Fitting a helical minibinder to an Xre family antitoxin

The chemical problem at this site was to cover hydrophobic side chains scattered over several helices and loops while accommodating the charged groups between them. The target was the Xre family antitoxin component of a toxin-antitoxin system from Streptomycetaceae, and the binder was an 87-residue helical minibinder. All structures and binding outcomes here were computed, with no measurements behind them.

Target sequence: MVVQNEGVTTGALDAGAVAEPWETGTFAEPLNYLFQHVRLQGRDGPPTNAEVAAATGNAESTIQQLRSGKKPNPTMKTIVALATFFQVSPGFFFDKRVARRDMEKHEAPTDAEKRLVAAMRSRGVRRIALRANGLSPESLKMLEAVISTARVADGLSPETVEDDLDLSE

Starting binder: FSKEEEIEAFEEYYEIMSKKFDSDEKKLKKVEKKLKKMVKQAEKESPKDAKILKQFLKLVEDFMVDFAQKKDQLKKDHEEIIAGIKS

The predicted pose of the binder on its target:
């Protein structure tokens, strides 16, 4: 597959950072880009190779080899599993325009998502989770996982959403 | 990759994500139901706690609307991608 057009329609905020991973046609470049720039809900940093391996049904060494370039030709099934994990389309690995669109989606959480995340971290909601017959800690973890399904970059910084809600009363 | 291989990849991705959105939507509905019960109980016991729970419930419900819109957009994006490959 030959990708010739680098037309960026909008949001070329850091064209150099997005353009680099796909120039050589190696799978490692777009994959490492995802590790570096995608933040999953409820995490303080990039996922580990072990976490990605577990979520995608691969050996940890397979993920390492894909990232180092030692295994340059993943199966289509592995590509789909990785796309699913990072919540980008499979086109992320084939087409720069798709990759830019997918990253723009990850960089712009909705107001509803921001507000829910802030509420879940508030002292008032956390206190309620400890009530008899209240939301269990497991239910709160499940909400965090569902939010992560909807978006992997929950505002890129958790601190950006906490100013809008006062549930501490 | 051929057009057929790309279509297969996008179809498999859509099936996986659609099932995941459906499952998570069910989980969200269970949380909403539990919160509604908690609000009713808190209205009898603690007006301050009821206020917090009502605010949280509204945020969950707003997110559920947002989540449904994202599910619809996933389907629309999928249809556009498949149509573009076939054109």
């Amino acid at each position: 597959m030959v990708v010739q057009n680098e037309g960026v329609t909008t949001g070329a905020l850091d064209a150099g950072a997005v353009a680099e991973p796909w120039e050589t046609g190696t799978f490692a470049e777009p994959l490492n880009y995802l590790f570096q720039h995608v933040r999953l809900q409820g995490r303080d940093g990039p996922p580990t190779n072990a976490e990605v391996a577990a979520a995608t049904g691969n050996a940890e060494s397979t993920i390492q080899q894909l990232r180092s370039g030692k295994k340059p030709n993943p199966t289509m099934k592995t590509i789909v599993a990785l796309a699913t994990f990072f919540q980008v389309s499979p086109g992320f690995f084939f087409d720069k325009r798709v990759a830019r669109r997918d990253m723009e989606k990850h960089e712009a959480p909705t107001d509803a998502e921001k507000r829910l995340v802030a509420a879940m971290r508030s002292r008032g909601v956390r206190r309620i989770a400890l009530r008899a017959n209240g939301l269990s800690p497991e239910s709160l973890k499940m909400l965090e996982a569902v939010i992560s399904t909807a978006r992997v970059a929950d505002g890129l910084s958790p601190e950006t959403v906490e100013d809008d809600l006062d549930l501490s009363e | 990759f051929s057009k057929e291989e790309e279509i297969e990849a996008f179809e498999e991705y859509y099936e996986i994500m659609s099932k995941k959105f459906d499952s998570d939507e069910k989980k969200l509905k269970k949380v909403e139901k539990k919160l509604k019960k908690m609000v009713k109980q808190a209205e009898k016991e603690s007006p301050k706690d009821a206020k917090i729970l009502k605010q949280f419930l509204k945020l969950v419900e707003d997110f559920m609307v947002d989540f449904a819109q994202k599910k619809d957009q996933l389907k629309k994006d999928h249809e556009e991608i498949i149509a573009g490959i076939k054109s």

Each trial edited the working design, meaning the best binder so far, and was compared with it.

1. The Glu5Asp and Phe21Leu variant was predicted to be about as good a binder as the starting design. Binder residue 5 only grazed target Met76 with either acidic side chain, and residue 21 gave up a faint contact with target Thr149. Both helix 1 positions seemed to have little to lose, and the starting design stayed.

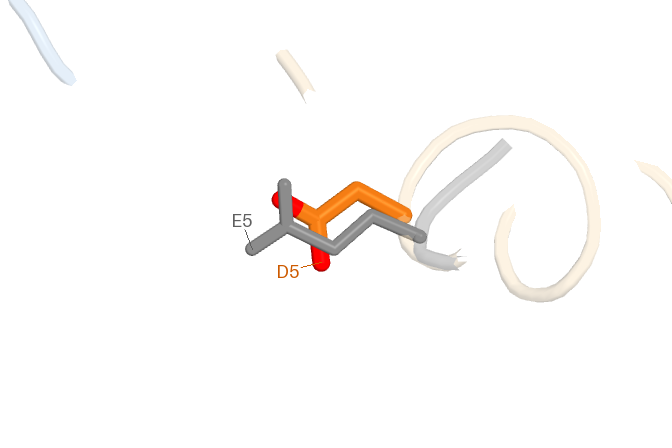
Binder edit Glu5Asp, with the old side chain gray and the new one orange; target residues, blue in the close-ups, are too distant to appear here. These views use one predicted model apiece and draw its polar contacts as dashes; the text counts only contacts that most of the models share.

2. With Phe1Met and Asp24Val, binding was expected to be poorer. In the binder's N-terminal loop, Phe1 had covered target Met76, Ile79 and Phe94, whereas methionine reached only Phe94. Binder Val24 still lay against target Val146 and Thr149 but could not make aspartate's hydrogen bond to that threonine. Either loss could have mattered, and neither edit was kept.

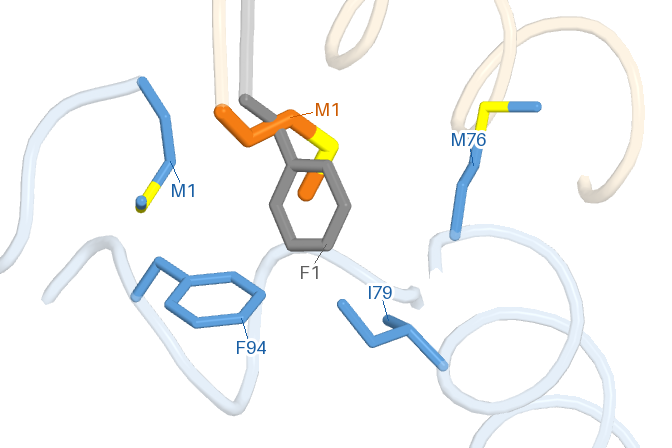
Binder edit Phe1Met with target Met76, Ile79 and Phe94.

3. Set against the working design, the Leu59Val and Asp66Leu variant was modelled as binding far more weakly. On binder helix 2, Leu59 had rested on target Arg115, while Asp66 had hydrogen-bonded to target Thr110 and touched Ala112. Valine has less reach and leucine has no polar tip, but the variant could not be placed reliably, so these remained only possible explanations. Both edits were dropped.

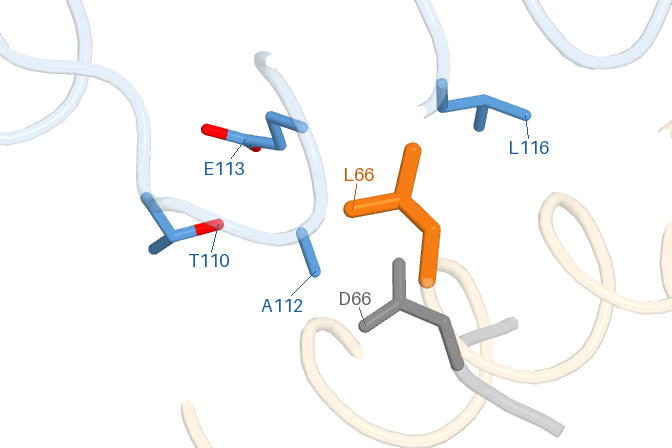
Binder edit Asp66Leu with target Thr110, Ala112, Glu113 and Leu116.

4. When it came to Ile16Leu and Gln55Ile, predicted binding stayed about where it was. Binder residue 16 went from packing against target Thr84 to brushing Val80 and Thr84, and residue 55 let go of target Leu167. New contacts elsewhere, including a salt bridge from binder Glu80 to target Arg101, may have compensated. The working design was unchanged.

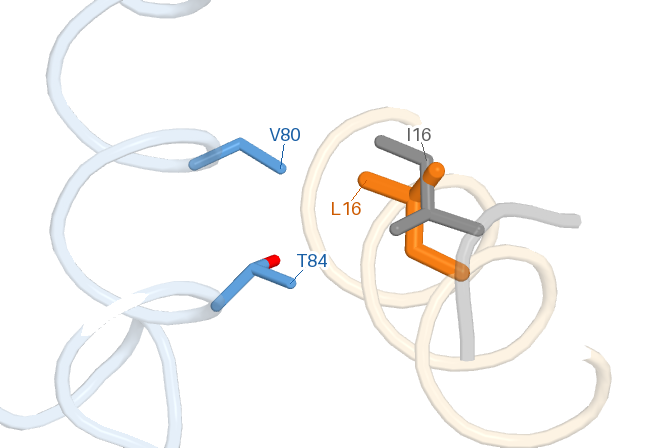
Binder edit Ile16Leu with target Val80 and Thr84.

5. For Glu12Lys and Phe56Tyr, the prediction was reduced binding. Binder residue 12 still met target Val80, and the ring at 56 still sat among target Leu116, Ala119, Met120 and Val125, so the contacts did not explain the decline. Putting a hydroxyl in hydrophobic surroundings could have been costly, as could reversing the charge at 12. The pair was set aside.

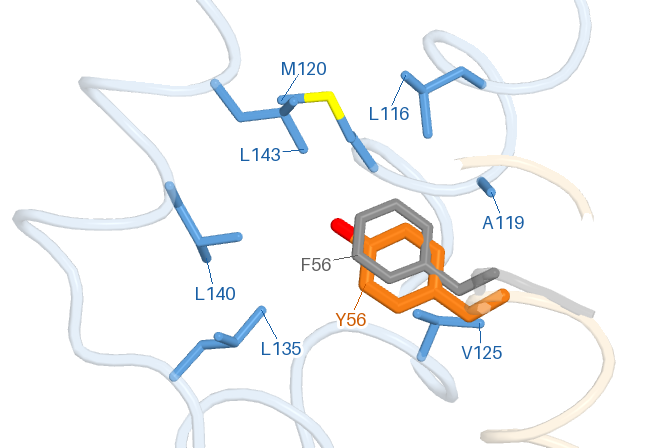
Binder edit Phe56Tyr with target Leu116, Ala119, Met120 and Val125.

6. The computed affinity of the Glu5Asp and Ala9Met variant was higher than that of the working design. On binder helix 1, Ala9 had reached only target Met76, but methionine spread across Met76, Ile79, Val80, Pro90 and Phe94. Binder Asp5 also settled against target Met76. A long, flexible side chain filling a hydrophobic patch was the likelier explanation, since Glu5Asp had been part of a neutral pair in trial 1, though Ala9Met was not tested alone. Both edits entered the working design.

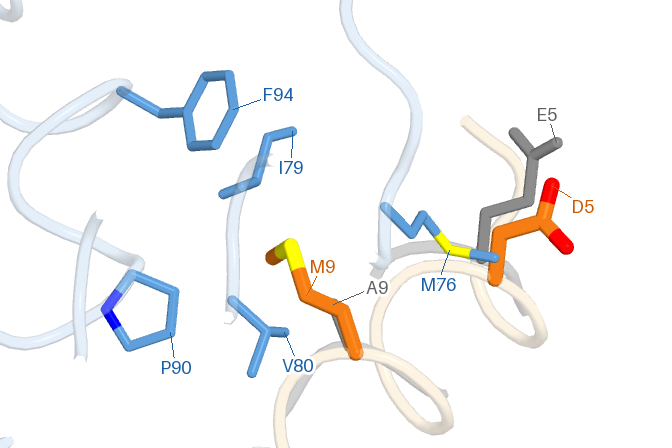
Binder edits Ala9Met and Glu5Asp with target Met76, Ile79, Val80, Pro90 and Phe94.

7. The Met9Phe and Glu80Tyr variant was predicted to be a far worse binder than the working design. The rigid ring at binder position 9 lost methionine's contacts with target Ile79 and Phe94. On helix 2, residue 80 had lacked a consistent partner, but as tyrosine it hydrogen-bonded to target Asp95 and lay against Leu13, Ala17, Arg97 and Val98. The whole binder shifted, suggesting that the new contacts came at the expense of the existing fit. Neither edit was retained.

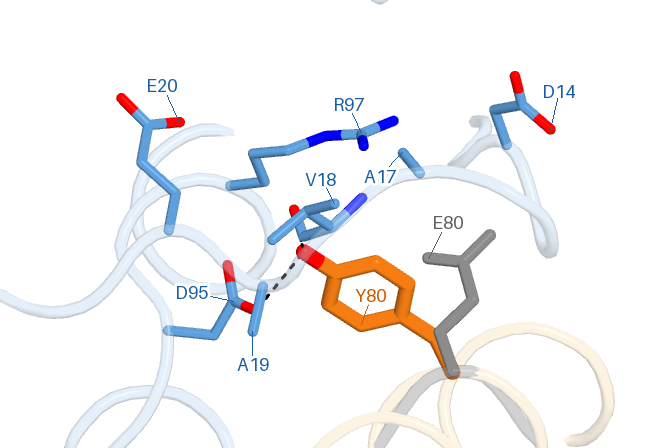
Binder edit Glu80Tyr, with the old binder overlaid on the new pose, near target Ala17, Asp95 and Arg97.

8. With Ile52Val and Lys70Val in place, binding was expected to be much poorer. Binder Ile52 had touched target Gly124, Val125 and Ile128, while valine, one carbon smaller, kept only Ile128. Further along helix 2, Lys70 had formed salt bridges with target Glu113 and Asp154, and its replacement made no lasting contact. Packing and charge pairing were lost together, so their costs could not be separated. Both edits were discarded.

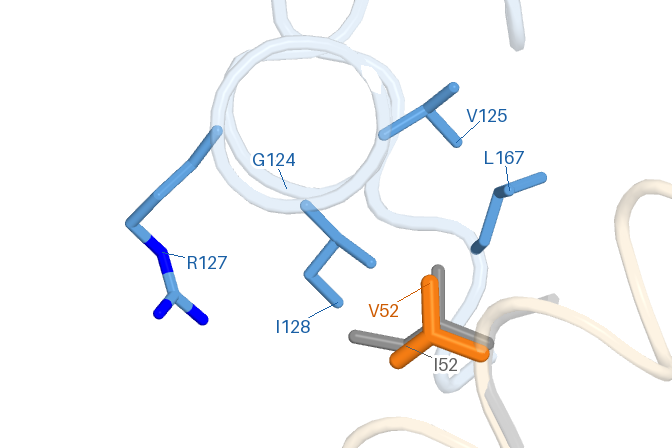
Binder edit Ile52Val with target Gly124, Val125 and Ile128.

9. Versus the working design, the Tyr13Phe and Asp66Val variant bound more weakly in the model. Binder residue 13 kept its ring against target Ala83, Ser89 and Pro90, but without the hydroxyl it lost a hydrogen bond to the Val88 backbone. Binder Val66 touched target Thr110 without hydrogen-bonding to it. These losses apparently outweighed any relief from removing a negative charge near target Glu113, and the edits were not kept.

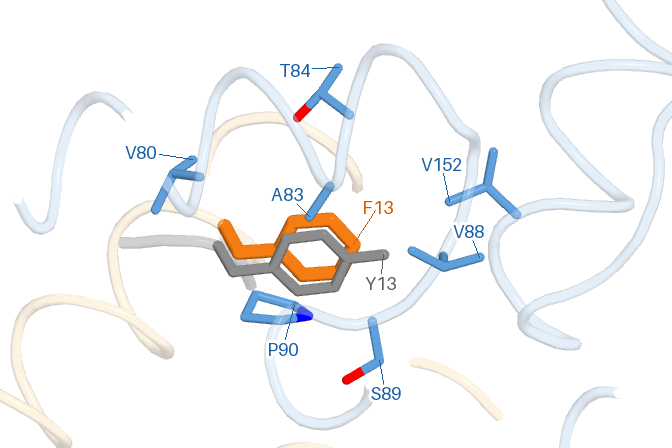
Binder edit Tyr13Phe with target Ala83, Val88, Ser89 and Pro90.

10. As for Asp49Val and Ile52Leu, predicted binding got much worse. Binder Asp49 had paired with target Arg127 and Arg131, whereas valine merely skimmed Ile128. Binder Leu52 kept target Gly124 and Ile128 but lost Val125, as valine had in trial 8. Isoleucine's shape may therefore have mattered, although the missing salt bridges could also explain the result. The working design stood.

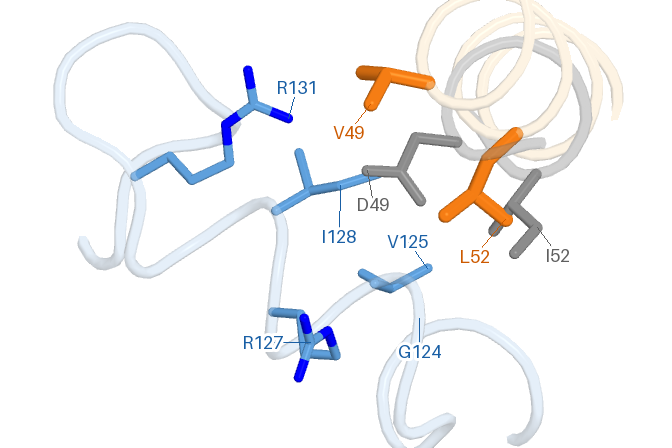
Binder edits Ile52Leu and Asp49Val with target Val125, Arg127, Ile128 and Arg131.

11. Next came Phe56Tyr with Phe67Met, predicted to reduce binding sharply. This time binder Tyr56 left the hydrophobic cluster around target Leu116 and Val125 and touched Leu130 instead. Binder residue 67 lost target Val146 and Ala150, and the binder moved on the target. Together with trial 5, this suggested that the cluster tolerated a hydroxyl poorly, though neither trial isolated it. The pair was dropped.

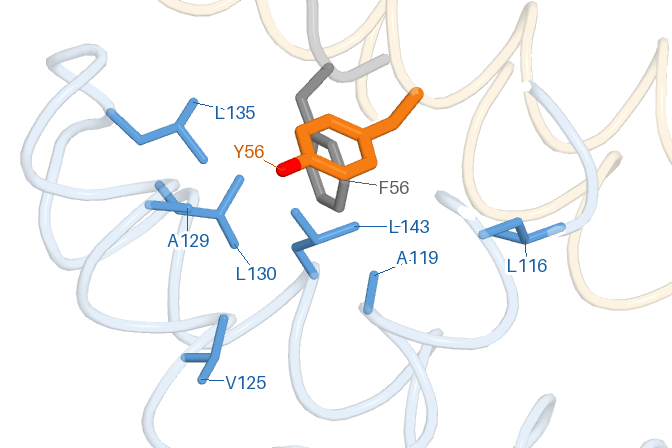
Binder edit Phe56Tyr with target Leu116, Ala119, Val125 and Leu130.

12. The modelled affinity of the Phe67Met and Asp77Leu variant was far lower than the working design's. Binder Met67 only brushed target Val146 and Ala150, where the ring had packed. Binder Asp77 had no stable partner in the working design, and leucine scarcely reached target Arg101. The binder again changed position, and the modest local changes did not clearly account for so large a drop. Neither edit went forward.

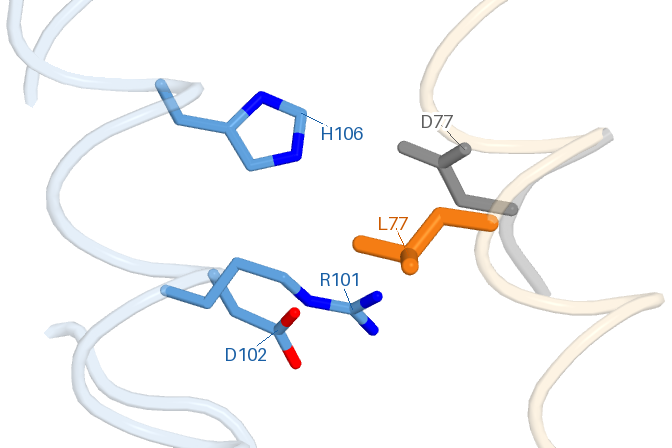
Binder edit Asp77Leu, with the old binder overlaid on the new pose, near target Arg101, Asp102 and His106.

13. The Phe10Ile and Phe67Gln variant was predicted to be a better binder than the working design. Binder Ile10 kept the contacts with target Pro90 and Gly91, while Gln67 exchanged target Val146 and Ala150 for a light touch on Glu113. Along helix 1, binder Glu6, Glu8 and Tyr13 gained contacts with target Phe94, Met76 and Thr84, respectively. The smaller residue at 10 may have let that helix seat better, but neither edit could be credited alone. The result also argued against blaming trials 11 and 12 simply on losing the ring at 67. Both edits were carried forward.

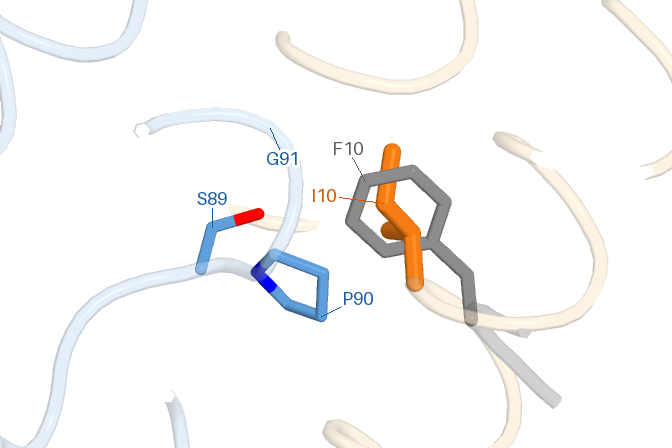
Binder edit Phe10Ile with target Ser89, Pro90 and Gly91.

14. With Lys34Ala and Gln55Glu, binding was expected to be comparable. Binder Lys34 had hydrogen-bonded to the backbone of target Asn133 and lain along Gly134 and Leu135, while alanine hardly reached Leu135. Binder residue 55 traded target Leu167 for a glancing contact with Leu165. The lost loop contacts seemed to contribute little, perhaps because water could replace the hydrogen bond. The working design remained as it was.

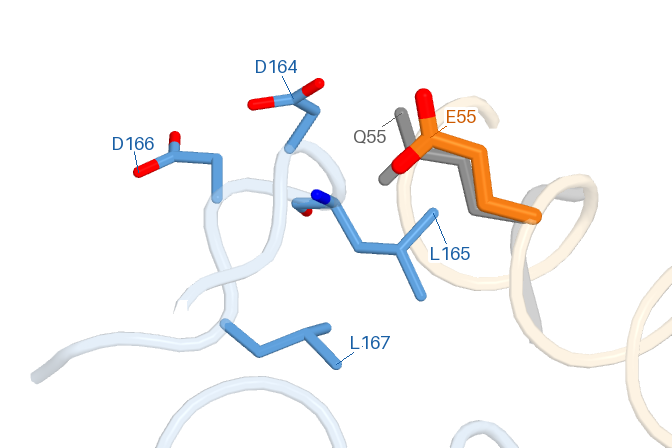
Binder edit Gln55Glu with target Asp164, Leu165, Asp166 and Leu167.

15. Compared with the working design, the Asp5Phe and Phe56Thr variant was computed to bind far more weakly. Binder residue 5 lost target Met76 despite its greater size. At binder position 56, small, polar threonine gave up target Leu116, Ala119 and Met120 and only grazed Val125. Leaving that hydrophobic cluster unfilled was a plausible main cause, though the edit at 5 may have contributed. Both were rejected.

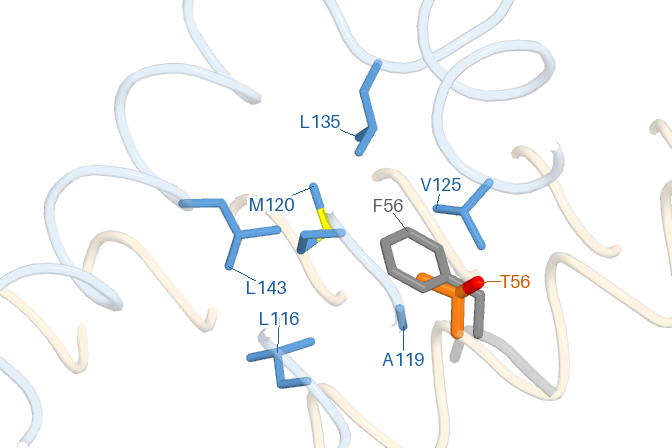
Binder edit Phe56Thr with target Leu116, Ala119, Met120 and Val125.

16. In the case of Glu6Trp and Met38Tyr, predicted binding held roughly level. Binder Trp6 kept target Phe94 and added Thr10, while binder Tyr38 added target Asn133 and a hydrogen bond to the Gly134 backbone. However, binder Met9 lost target Phe94, and binder Lys34 switched its hydrogen bond from target Asn133 to Ser139. The larger rings may simply have taken over contacts from their neighbours. They were not adopted.

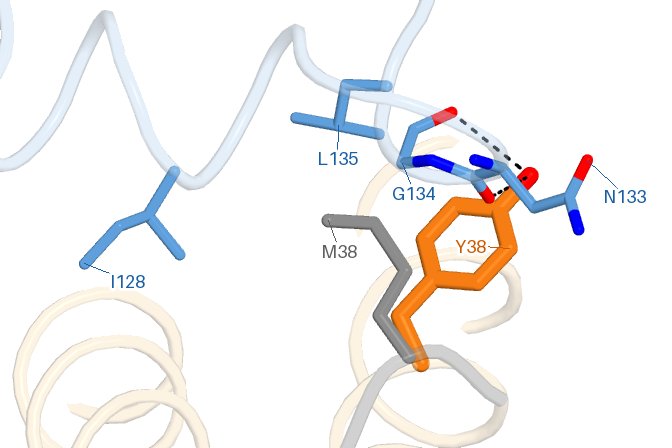
Binder edit Met38Tyr with target Ile128, Asn133, Gly134 and Leu135.

17. For Tyr13His and Ile52Glu, the predicted effect was reduced binding. Binder His13 made a hydrogen bond to the target Val88 backbone, which tyrosine lacked in this working design, but lost packing against Val88 and Ser89. Binder Glu52 lost target Val125 and put a charge beside hydrophobic Ile128. Reduced nonpolar coverage at either position could have been responsible, and neither edit was kept.

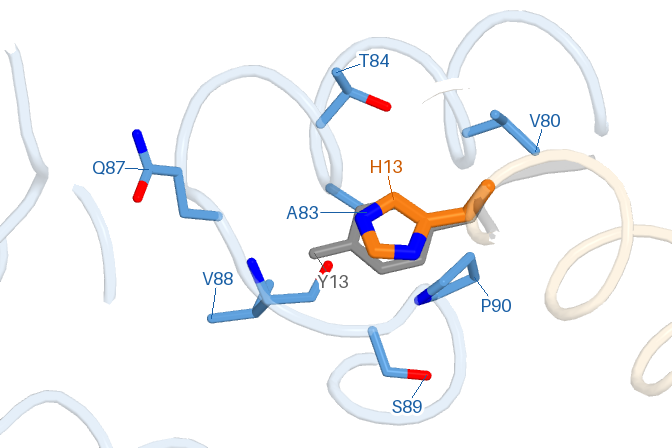
Binder edit Tyr13His with target Ala83, Thr84, Val88, Ser89 and Pro90.

The best design overall was the one from trial 13, carrying Glu5Asp, Ala9Met, Phe10Ile and Phe67Gln. It was predicted to bind far better than the start, with a confidently modelled interface.

Final binder: FSKEDEIEMIEEYYEIMSKKFDSDEKKLKKVEKKLKKMVKQAEKESPKDAKILKQFLKLVEDFMVDQAQKKDQLKKDHEEIIAGIKS

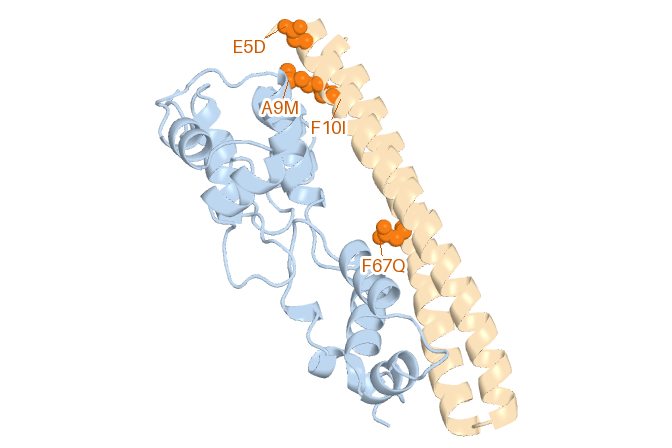
The whole final complex, with the target pale blue, the binder pale orange and side chains that differ from the start as orange spheres.

Because edits came in pairs, the preferences at single positions remained inferences. The predictions favored close hydrophobic fit in two regions. Around target Met76, Ile79, Pro90 and Phe94, that meant a binder with aromatic Phe1, flexible Met9, branched Ile10 and a tyrosine at 13. Across target Leu116 to Ile128, it meant an unsubstituted phenyl ring at binder position 56 and an isoleucine at 52 that reached target Val125.

Around these regions, the predictions favored keeping matched polar groups: binder Asp49 with target Arg131, binder Lys70 with target Glu113, and binder Asp66 with target Thr110. Binder position 67 accommodated glutamine, and positions 6, 16, 21, 34, 38 and 55 tolerated the substitutions tried. The predictions disfavored variants that put polar groups at 52 or 56, replaced those charged partners with aliphatic side chains, or displaced the binder on the target, even when the move brought new contacts.